The target was a rhodanese domain-containing protein from saccharomyceta, possibly a single domain of it: MSSITIATLPRMNRDALSALLLSTSSSPNDVAVVDVRDSDHVGGHIHSSTWVPSSTLDVRMPELIRILKDKPKVVFHCALSQQRGPSAALRYVRERESALGAEESQKQQVYVLEGGFVEWQEKYGKDTRLTEAYAEDIWREY

The starting design was a 64-residue minibinder: EKEKAEKNVAIFIRAIMAIYKRTGNSEGDKEEAYEIIREEVLDSYPDVYSTEEIEELIKKYAKQ

This is the structural model for those sequences.
Amino acid sequence: MSSITIATLPRMNRDALSALLLSTSSSPNDVAVVDVRDSDHVGGHIHSSTWVPSSTLDVRMPELIRILKDKPKVVFHCALSQQRGPSAALRYVRERESALGAEESQKQQVYVLEGGFVEWQEKYGKDTRLTEAYAEDIWREY
Amino acid sequence: EKEKAEKNVAIFIRAIMAIYKRTGNSEGDKEEAYEIIREEVLDSYPDVYSTEEIEELIKKYAKQ
């Protein structure tokens, strides 16, 4: 693998992620969601997501690589998924390869959730199987 | 594409302001909320919005 960039990082839309989260019968722990929102980690979060504020990522990266070691798929997101989510995913991919080697690294597919939590909550915020601690009143638009 | 960005930014601004109203209501808390908005929007759309345009978006969508 020559190089991966923010532009070449795979994206996953909210419908694909929801299907993975609901498909527990195929394989438990098939996907992990990493939420890198900072002070804006508000109004709910994707079911079973791991909260790693982007400001803490440099310190917490070794732990994150360890706890996600055997996940076939990992999905990163922030509020809007335009910069912090993609940047976190890129650093994770590069540092995982450095820590575990290329052969082990290619066993895991890493994605960015398109549209971040803002787009996720529009469709799946009220579905308690998919979203935890949803505060509908802060997201509602007339 | 800019229309989609503004839609998502508007939703984000309104959500942050709603939390500010629930947890605090001082001018200091309001300014903290604005700074959260400025940082995320600038980080997310560095080539779409200038700092002046971000202030206009805050003014437009935070008044509710």

Binder helix 1 lay across the target's Val42, Ala79, Val118, Ile138 and Trp139, a nonpolar surface bordered by the acidic Asp40, Glu119, Glu122 and Asp137. Helix 2 reached the target's Leu80, Gln82 and Arg84. All structures and binding effects here were computed and would need confirming by experiment. Each round made one replacement in the template, meaning the best design up to that point.

## Round 1: Ser44

With threonine in place of Ser44, predicted affinity diminished versus the template. This helix 2 serine had rested against the target's Leu80 and Gln82. The variant could not be placed reliably on the target, so crowding by threonine's extra methyl group was only a possible explanation. Serine stayed.

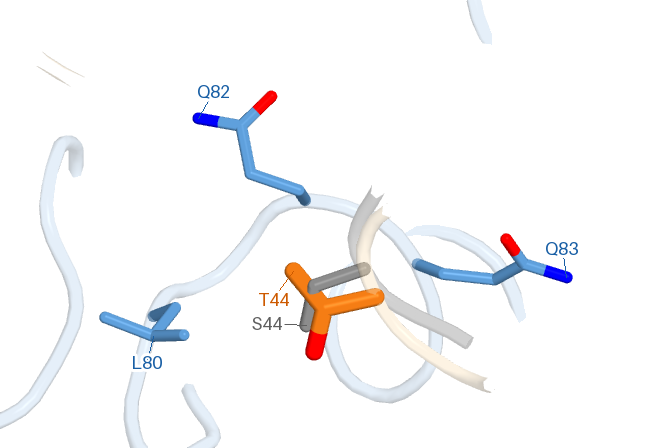
Threonine (new, orange) in place of Ser44 (old, gray), with target Leu80, Gln82 and Gln83 in blue. The close-ups each come from a single predicted structure, whose polar contacts are dashed; the text follows the consensus of the predictions, so the two can differ.

## Round 2: Ala18

Against the target, the form with serine in place of Ala18 was predicted to perform on a par with the template. Both small side chains touched target Ile138 from helix 1, and binder Asp43 picked up a contact with target Gln83. The hydroxyl seemed tolerated without adding anything, and alanine was kept.

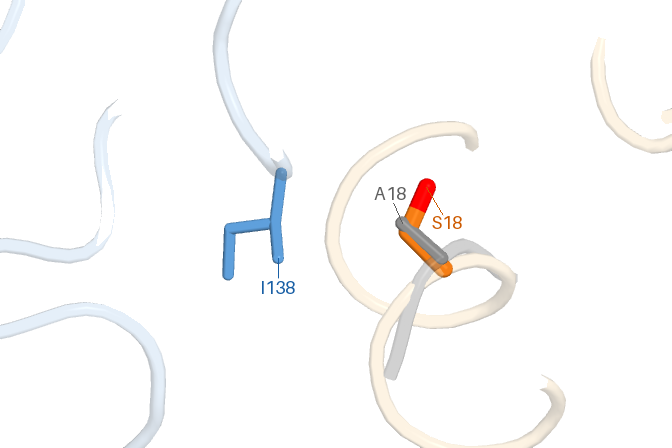
Serine in place of Ala18, beside target Ile138.

## Round 3: Ser44

Once arginine stood in place of Ser44, the binder was expected to hold the target far more loosely. Serine had fitted against target Leu80 and Gln82, whereas the variant had no dependable bound arrangement. A long, charged side chain may have been too much for that loop to accommodate. The template was unchanged.

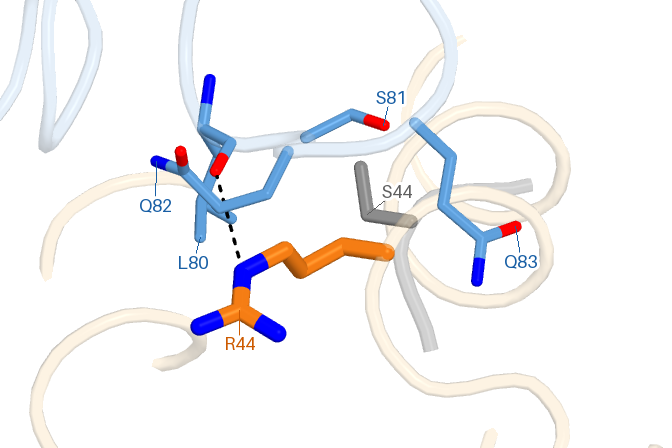
Arginine in place of Ser44, with target Leu80, Ser81, Gln82 and Gln83.

## Round 4: Ile19

Tyrosine in place of Ile19 gave a better predicted binder. On helix 1, isoleucine had touched target Val42 and Ile138, while tyrosine kept only Val42. Elsewhere, binder Phe12 gained contact with target Val118, and binder Asp43 with target Gln83. The aromatic ring may have let the binder seat itself more favorably overall. Tyr19 was carried forward.

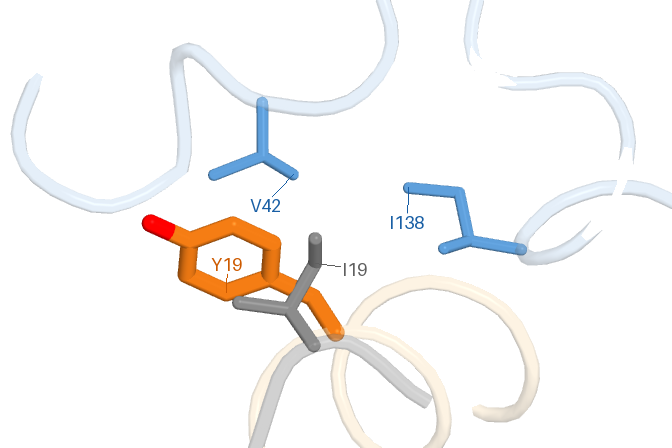
Tyrosine in place of Ile19, with target Val42 and Ile138.

## Round 5: Ala15

As long as it carried lysine in place of Ala15, the binder was predicted to fall far short of the template. The alanine methyl on helix 1 had nestled against target Ile138 and Trp139. No trustworthy complex emerged with lysine, plausibly because this close, nonpolar contact had no room for its length or charge. Alanine remained.

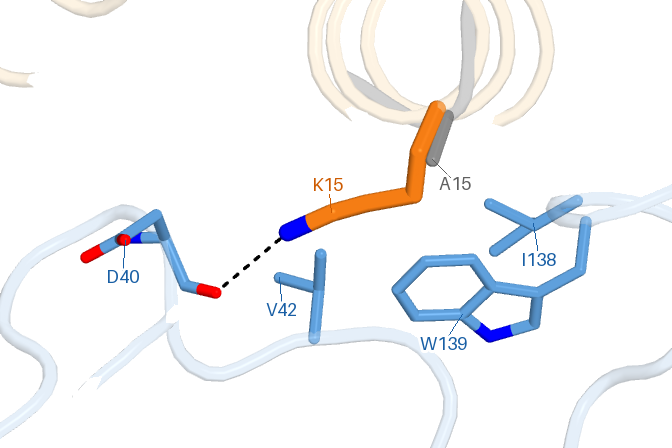
Lysine in place of Ala15, with target Asp40, Val42, Ile138 and Trp139.

## Round 6: Asn8

Glutamate in place of Asn8 was computed to be affinity-reducing and was dropped. The helix 1 asparagine had touched target Val118 and hydrogen-bonded to Glu119. Glutamate kept the Val118 contact but lost that bond and brought a negative charge near target Glu122. Repulsion and the missing donor probably outweighed gains elsewhere, including a hydrogen bond from binder Glu40 to the target's Leu80 backbone.

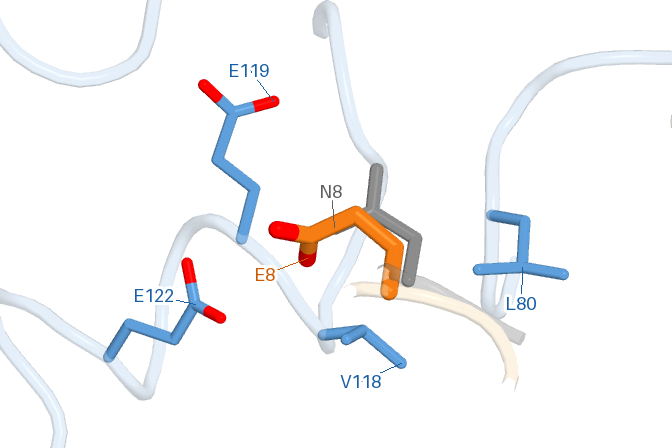
Glutamate in place of Asn8, with target Val118, Glu119 and Glu122.

## Round 7: Phe12

With tyrosine in place of Phe12, modelled affinity improved over the template. The helix 1 ring still lay against target Asp40, Ala79 and Val118, and the residue now also hydrogen-bonded to Asp40. Adding a donor while preserving the ring's fit likely explained the gain, although binder Ile36 lost contact with target Ser39. Tyr12 joined the template.

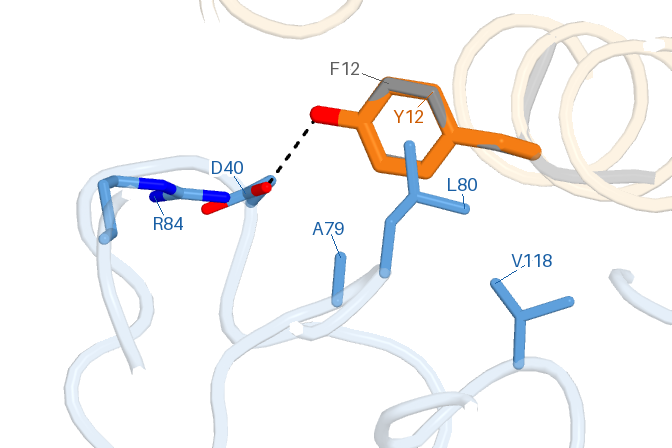
Tyrosine in place of Phe12, with target Asp40, Ala79 and Val118.

## Round 8: Glu40

The form with aspartate in place of the binder's Glu40 performed worse than the template in the prediction. From helix 2, either acid formed a salt bridge with target Arg84 and sat near the like charge of the target's own Asp40. Aspartate, one methylene shorter, no longer touched target Leu80, though binder Tyr12 now did. Reach appeared to matter, and glutamate stayed.

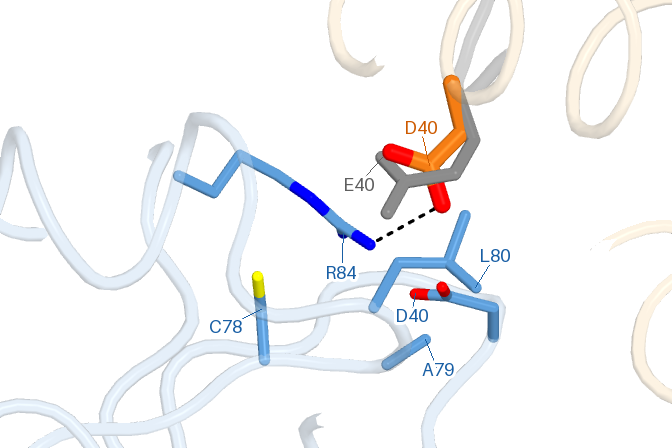
Aspartate in place of binder Glu40, with target Asp40, Leu80 and Arg84.

## Round 9: Asn8

Once isoleucine was put in place of Asn8, the binder was predicted to bind more loosely. Isoleucine still touched target Glu119 but could not hydrogen-bond to it, and no longer met Val118. The salt bridge from binder Lys7 to target Glu122 also went, as did the packing of binder Arg14 against target Glu141. A nonpolar group seemed ill suited to this acidic edge, and it was discarded.

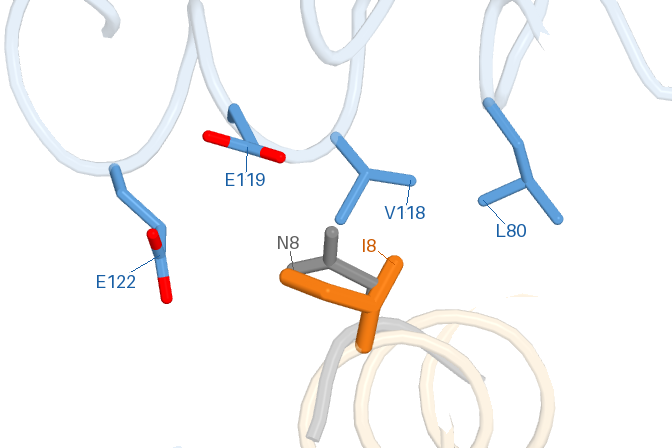
Isoleucine in place of Asn8, with target Val118, Glu119 and Glu122.

## Round 10: Ala18

Proline in place of Ala18 made a far worse predicted binder and was rejected. The position lost its hold on target Ile138, although binder Tyr20 gained a hydrogen bond to the target's Ser39 backbone. Proline lacks the backbone NH that a helix relies on, so it probably distorted helix 1.

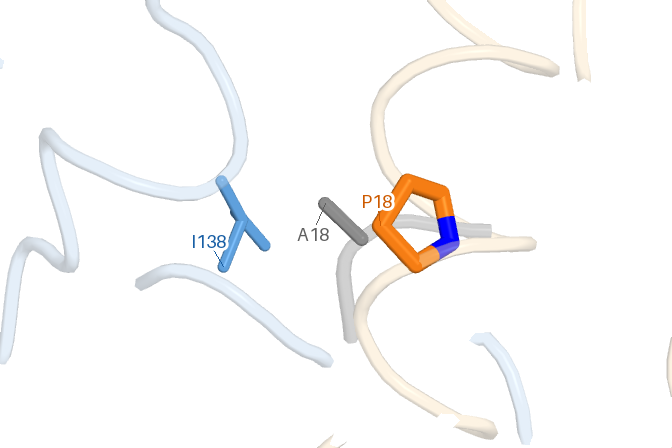
Proline in place of Ala18, beside target Ile138.

## Round 11: Ser44

As long as leucine was in place of Ser44, the binder was expected to trail the template by a wide margin. Serine in this template touched only target Gln82, and leucine added Leu80. Other contacts shifted both ways, with binder Tyr12 and Ile36 gaining packing while Asn8, Arg14 and Asp43 lost some. The extra bulk may have displaced the binder. Serine was retained.

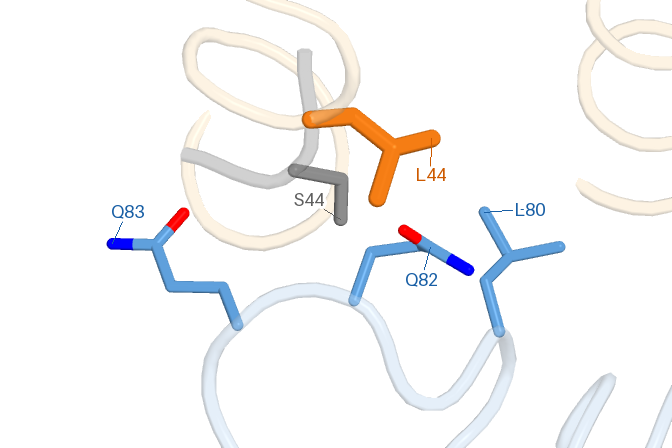
Leucine in place of Ser44, with target Leu80, Gln82 and Gln83.

## Round 12: Asn8

Tyrosine in place of Asn8 was modelled as affinity-reducing. The ring touched target Val118, Glu119 and Glu122, and its hydrogen bond went to Glu122 instead of Glu119. Like glutamate and isoleucine, it gave up the Glu119 bond, suggesting that a compact donor to that particular acid was what counted. Asparagine stayed.

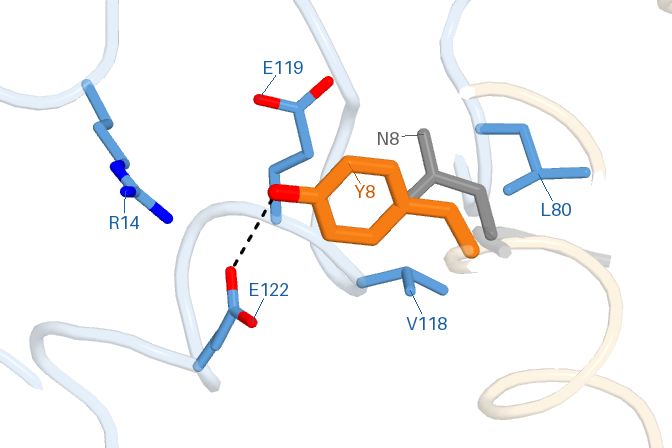
Tyrosine in place of Asn8, with target Val118, Glu119 and Glu122.

## Round 13: Tyr20

With phenylalanine in place of Tyr20, the template's predicted affinity was retained. This helix 1 tyrosine had only grazed target Ser39, and phenylalanine made no lasting contact. The hydroxyl apparently contributed little at the fringe of the interface, and the template was left as it was.

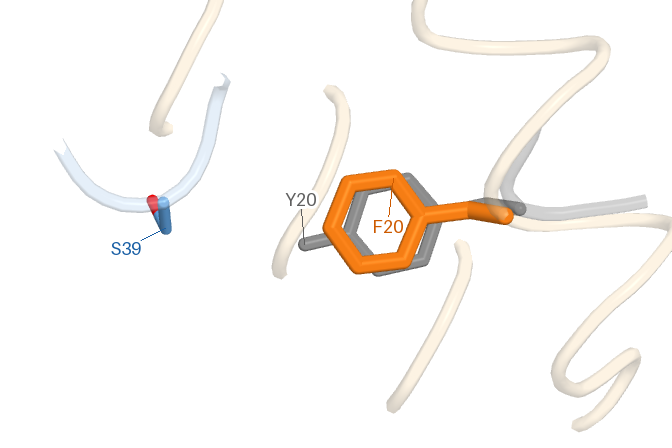
Phenylalanine in place of Tyr20, with target Ser39.

## Round 14: Gln64

Against the target, the form with lysine in place of Gln64 was computed to do about as well as the template. Neither residue engaged the target consistently from the binder's C-terminal tail, so the added charge presumably had no partner. It was not carried forward.

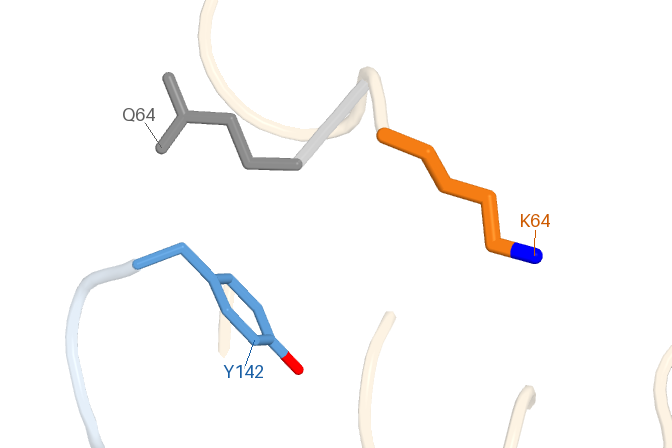
Lysine in place of Gln64, with target Tyr142.

## Round 15: Ser44

Once asparagine sat in place of Ser44, predicted binding was far looser. Asparagine kept the contact with target Gln82, added Leu80, and hydrogen-bonded to the backbone of Gln82 and Gln83, while binder Asp43 lost touch with Gln83. Those contacts alone did not explain so large a drop. Serine stayed, and since every replacement tried here was bigger, limited space was a reasonable inference.

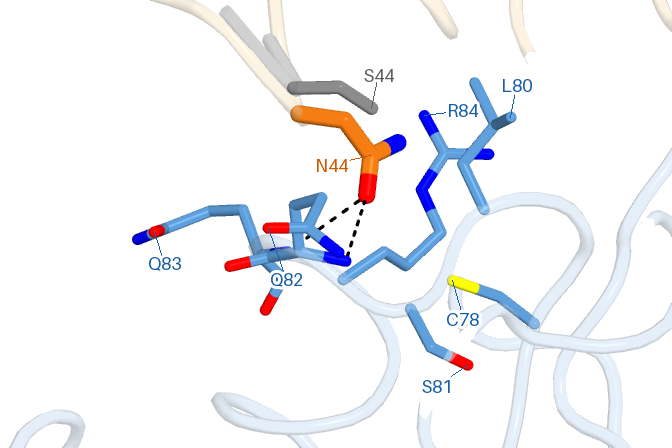
Asparagine in place of Ser44, with target Leu80, Gln82 and Gln83.

## Round 16: Ala18

Phenylalanine in place of Ala18 yielded a worse binder in the model and was set aside. The ring kept the contact with target Ile138 and extended to Asp137. Given that serine had been tolerated, the trouble may have been size, or a nonpolar ring crowding a charged group.

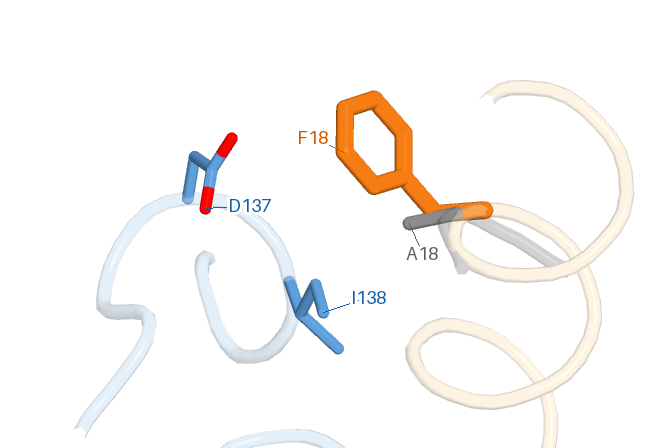
Phenylalanine in place of Ala18, with target Asp137 and Ile138.

## Round 17: Ile16

As long as it had threonine in place of Ile16, the binder was predicted to underperform the template. Isoleucine on helix 1 had leaned against target Asp40, whereas the smaller, more polar threonine made no stable contact. New packing and a backbone hydrogen bond at target Asp137, both from binder Arg22, apparently did not compensate. Isoleucine was kept.

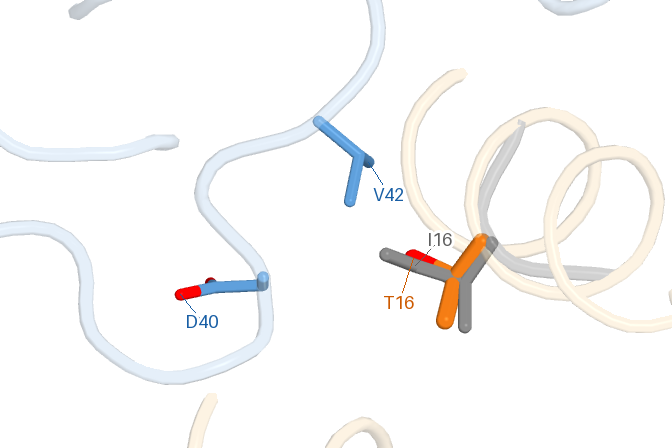
Threonine in place of Ile16, with target Asp40 and Val42.

## Round 18: Asp43

Isoleucine in place of Asp43 was predicted to be affinity-enhancing. On helix 2, aspartate had touched target Gln83 without forming a salt bridge to Arg84. Isoleucine lay against both. Glutamine and arginine have hydrocarbon stretches beneath their polar tips, which may have suited a nonpolar neighbor better than an unpaired acid. Ile43 entered the template.

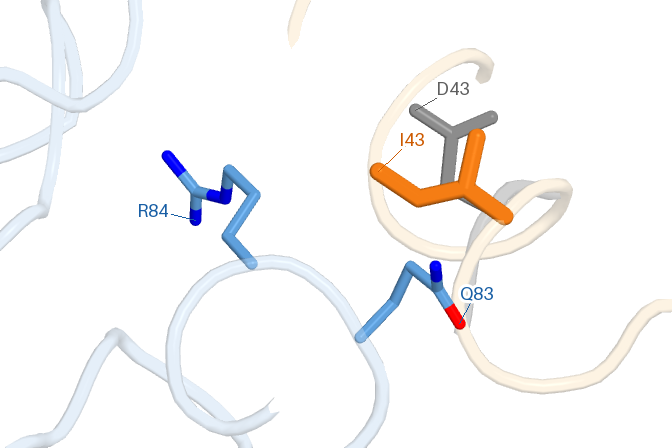
Isoleucine in place of Asp43, with target Gln83 and Arg84.

## Round 19: Glu40

With asparagine in place of the binder's Glu40, computed affinity fell below the template's. The short, neutral amide only brushed target Asp40 and Arg84, giving up the Arg84 salt bridge and the Leu80 contact. Binder Ile43 also lost its packing against Arg84. These losses seemed to cost more than any relief of repulsion from target Asp40, and glutamate remained.

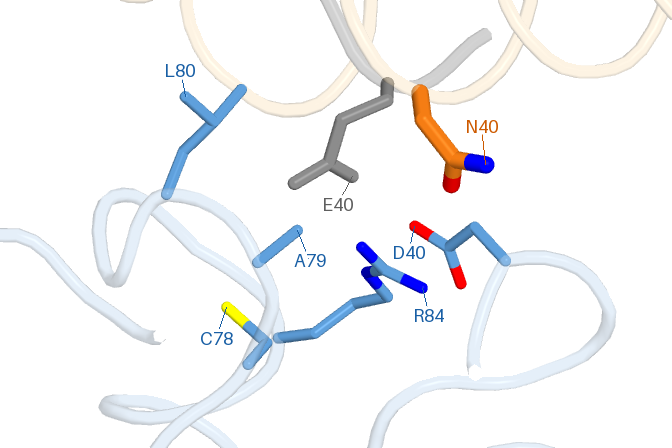
Asparagine in place of binder Glu40, with target Asp40, Leu80 and Arg84.

## The resulting design

The best design overall combined Tyr12, Tyr19 and Ile43: EKEKAEKNVAIYIRAIMAYYKRTGNSEGDKEEAYEIIREEVLISYPDVYSTEEIEELIKKYAKQ

It was predicted to bind far better than the starting design, with a confidently modelled interface.

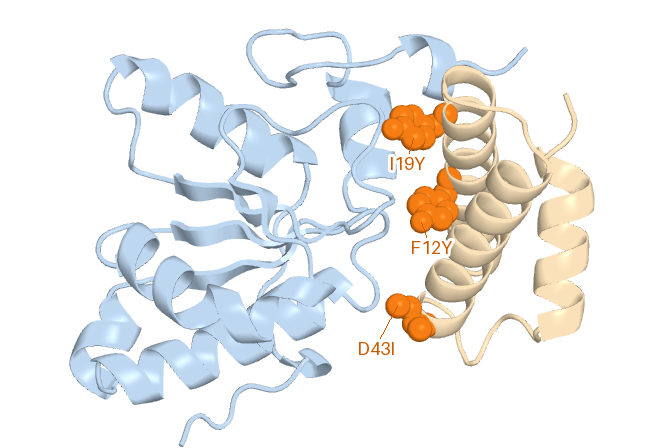
The whole final complex, with the target pale blue, the binder pale orange and side chains that differ from the start as orange spheres.

## What the predictions favored

On binder helix 1, the predictions favored tyrosine at 12, covering target Ala79 and Val118 while hydrogen-bonding to Asp40, and tyrosine at 19 against target Val42. They preferred asparagine at 8 as a donor to target Glu119, isoleucine at 16 against target Asp40, and small residues facing target Ile138: alanine at 15, and alanine or serine at 18. Binder Ile11 packed against target Val118 and Trp139, and binder Lys4, Lys7, Arg14 and Arg22 paired with target Glu119, Glu122, Glu141 and Asp137 respectively, though these positions were never varied.

On helix 2, they favored glutamate at 40, long enough to reach both target Leu80 and Arg84, a nonpolar isoleucine at 43 against target Gln83 and Arg84, and a small serine at 44 beside target Gln82. The replacements at binder positions 20 and 64 made little difference. The largest predicted penalties, and so the main things to avoid, came from enlarging Ser44, putting lysine at 15 and interrupting helix 1 with proline at 18.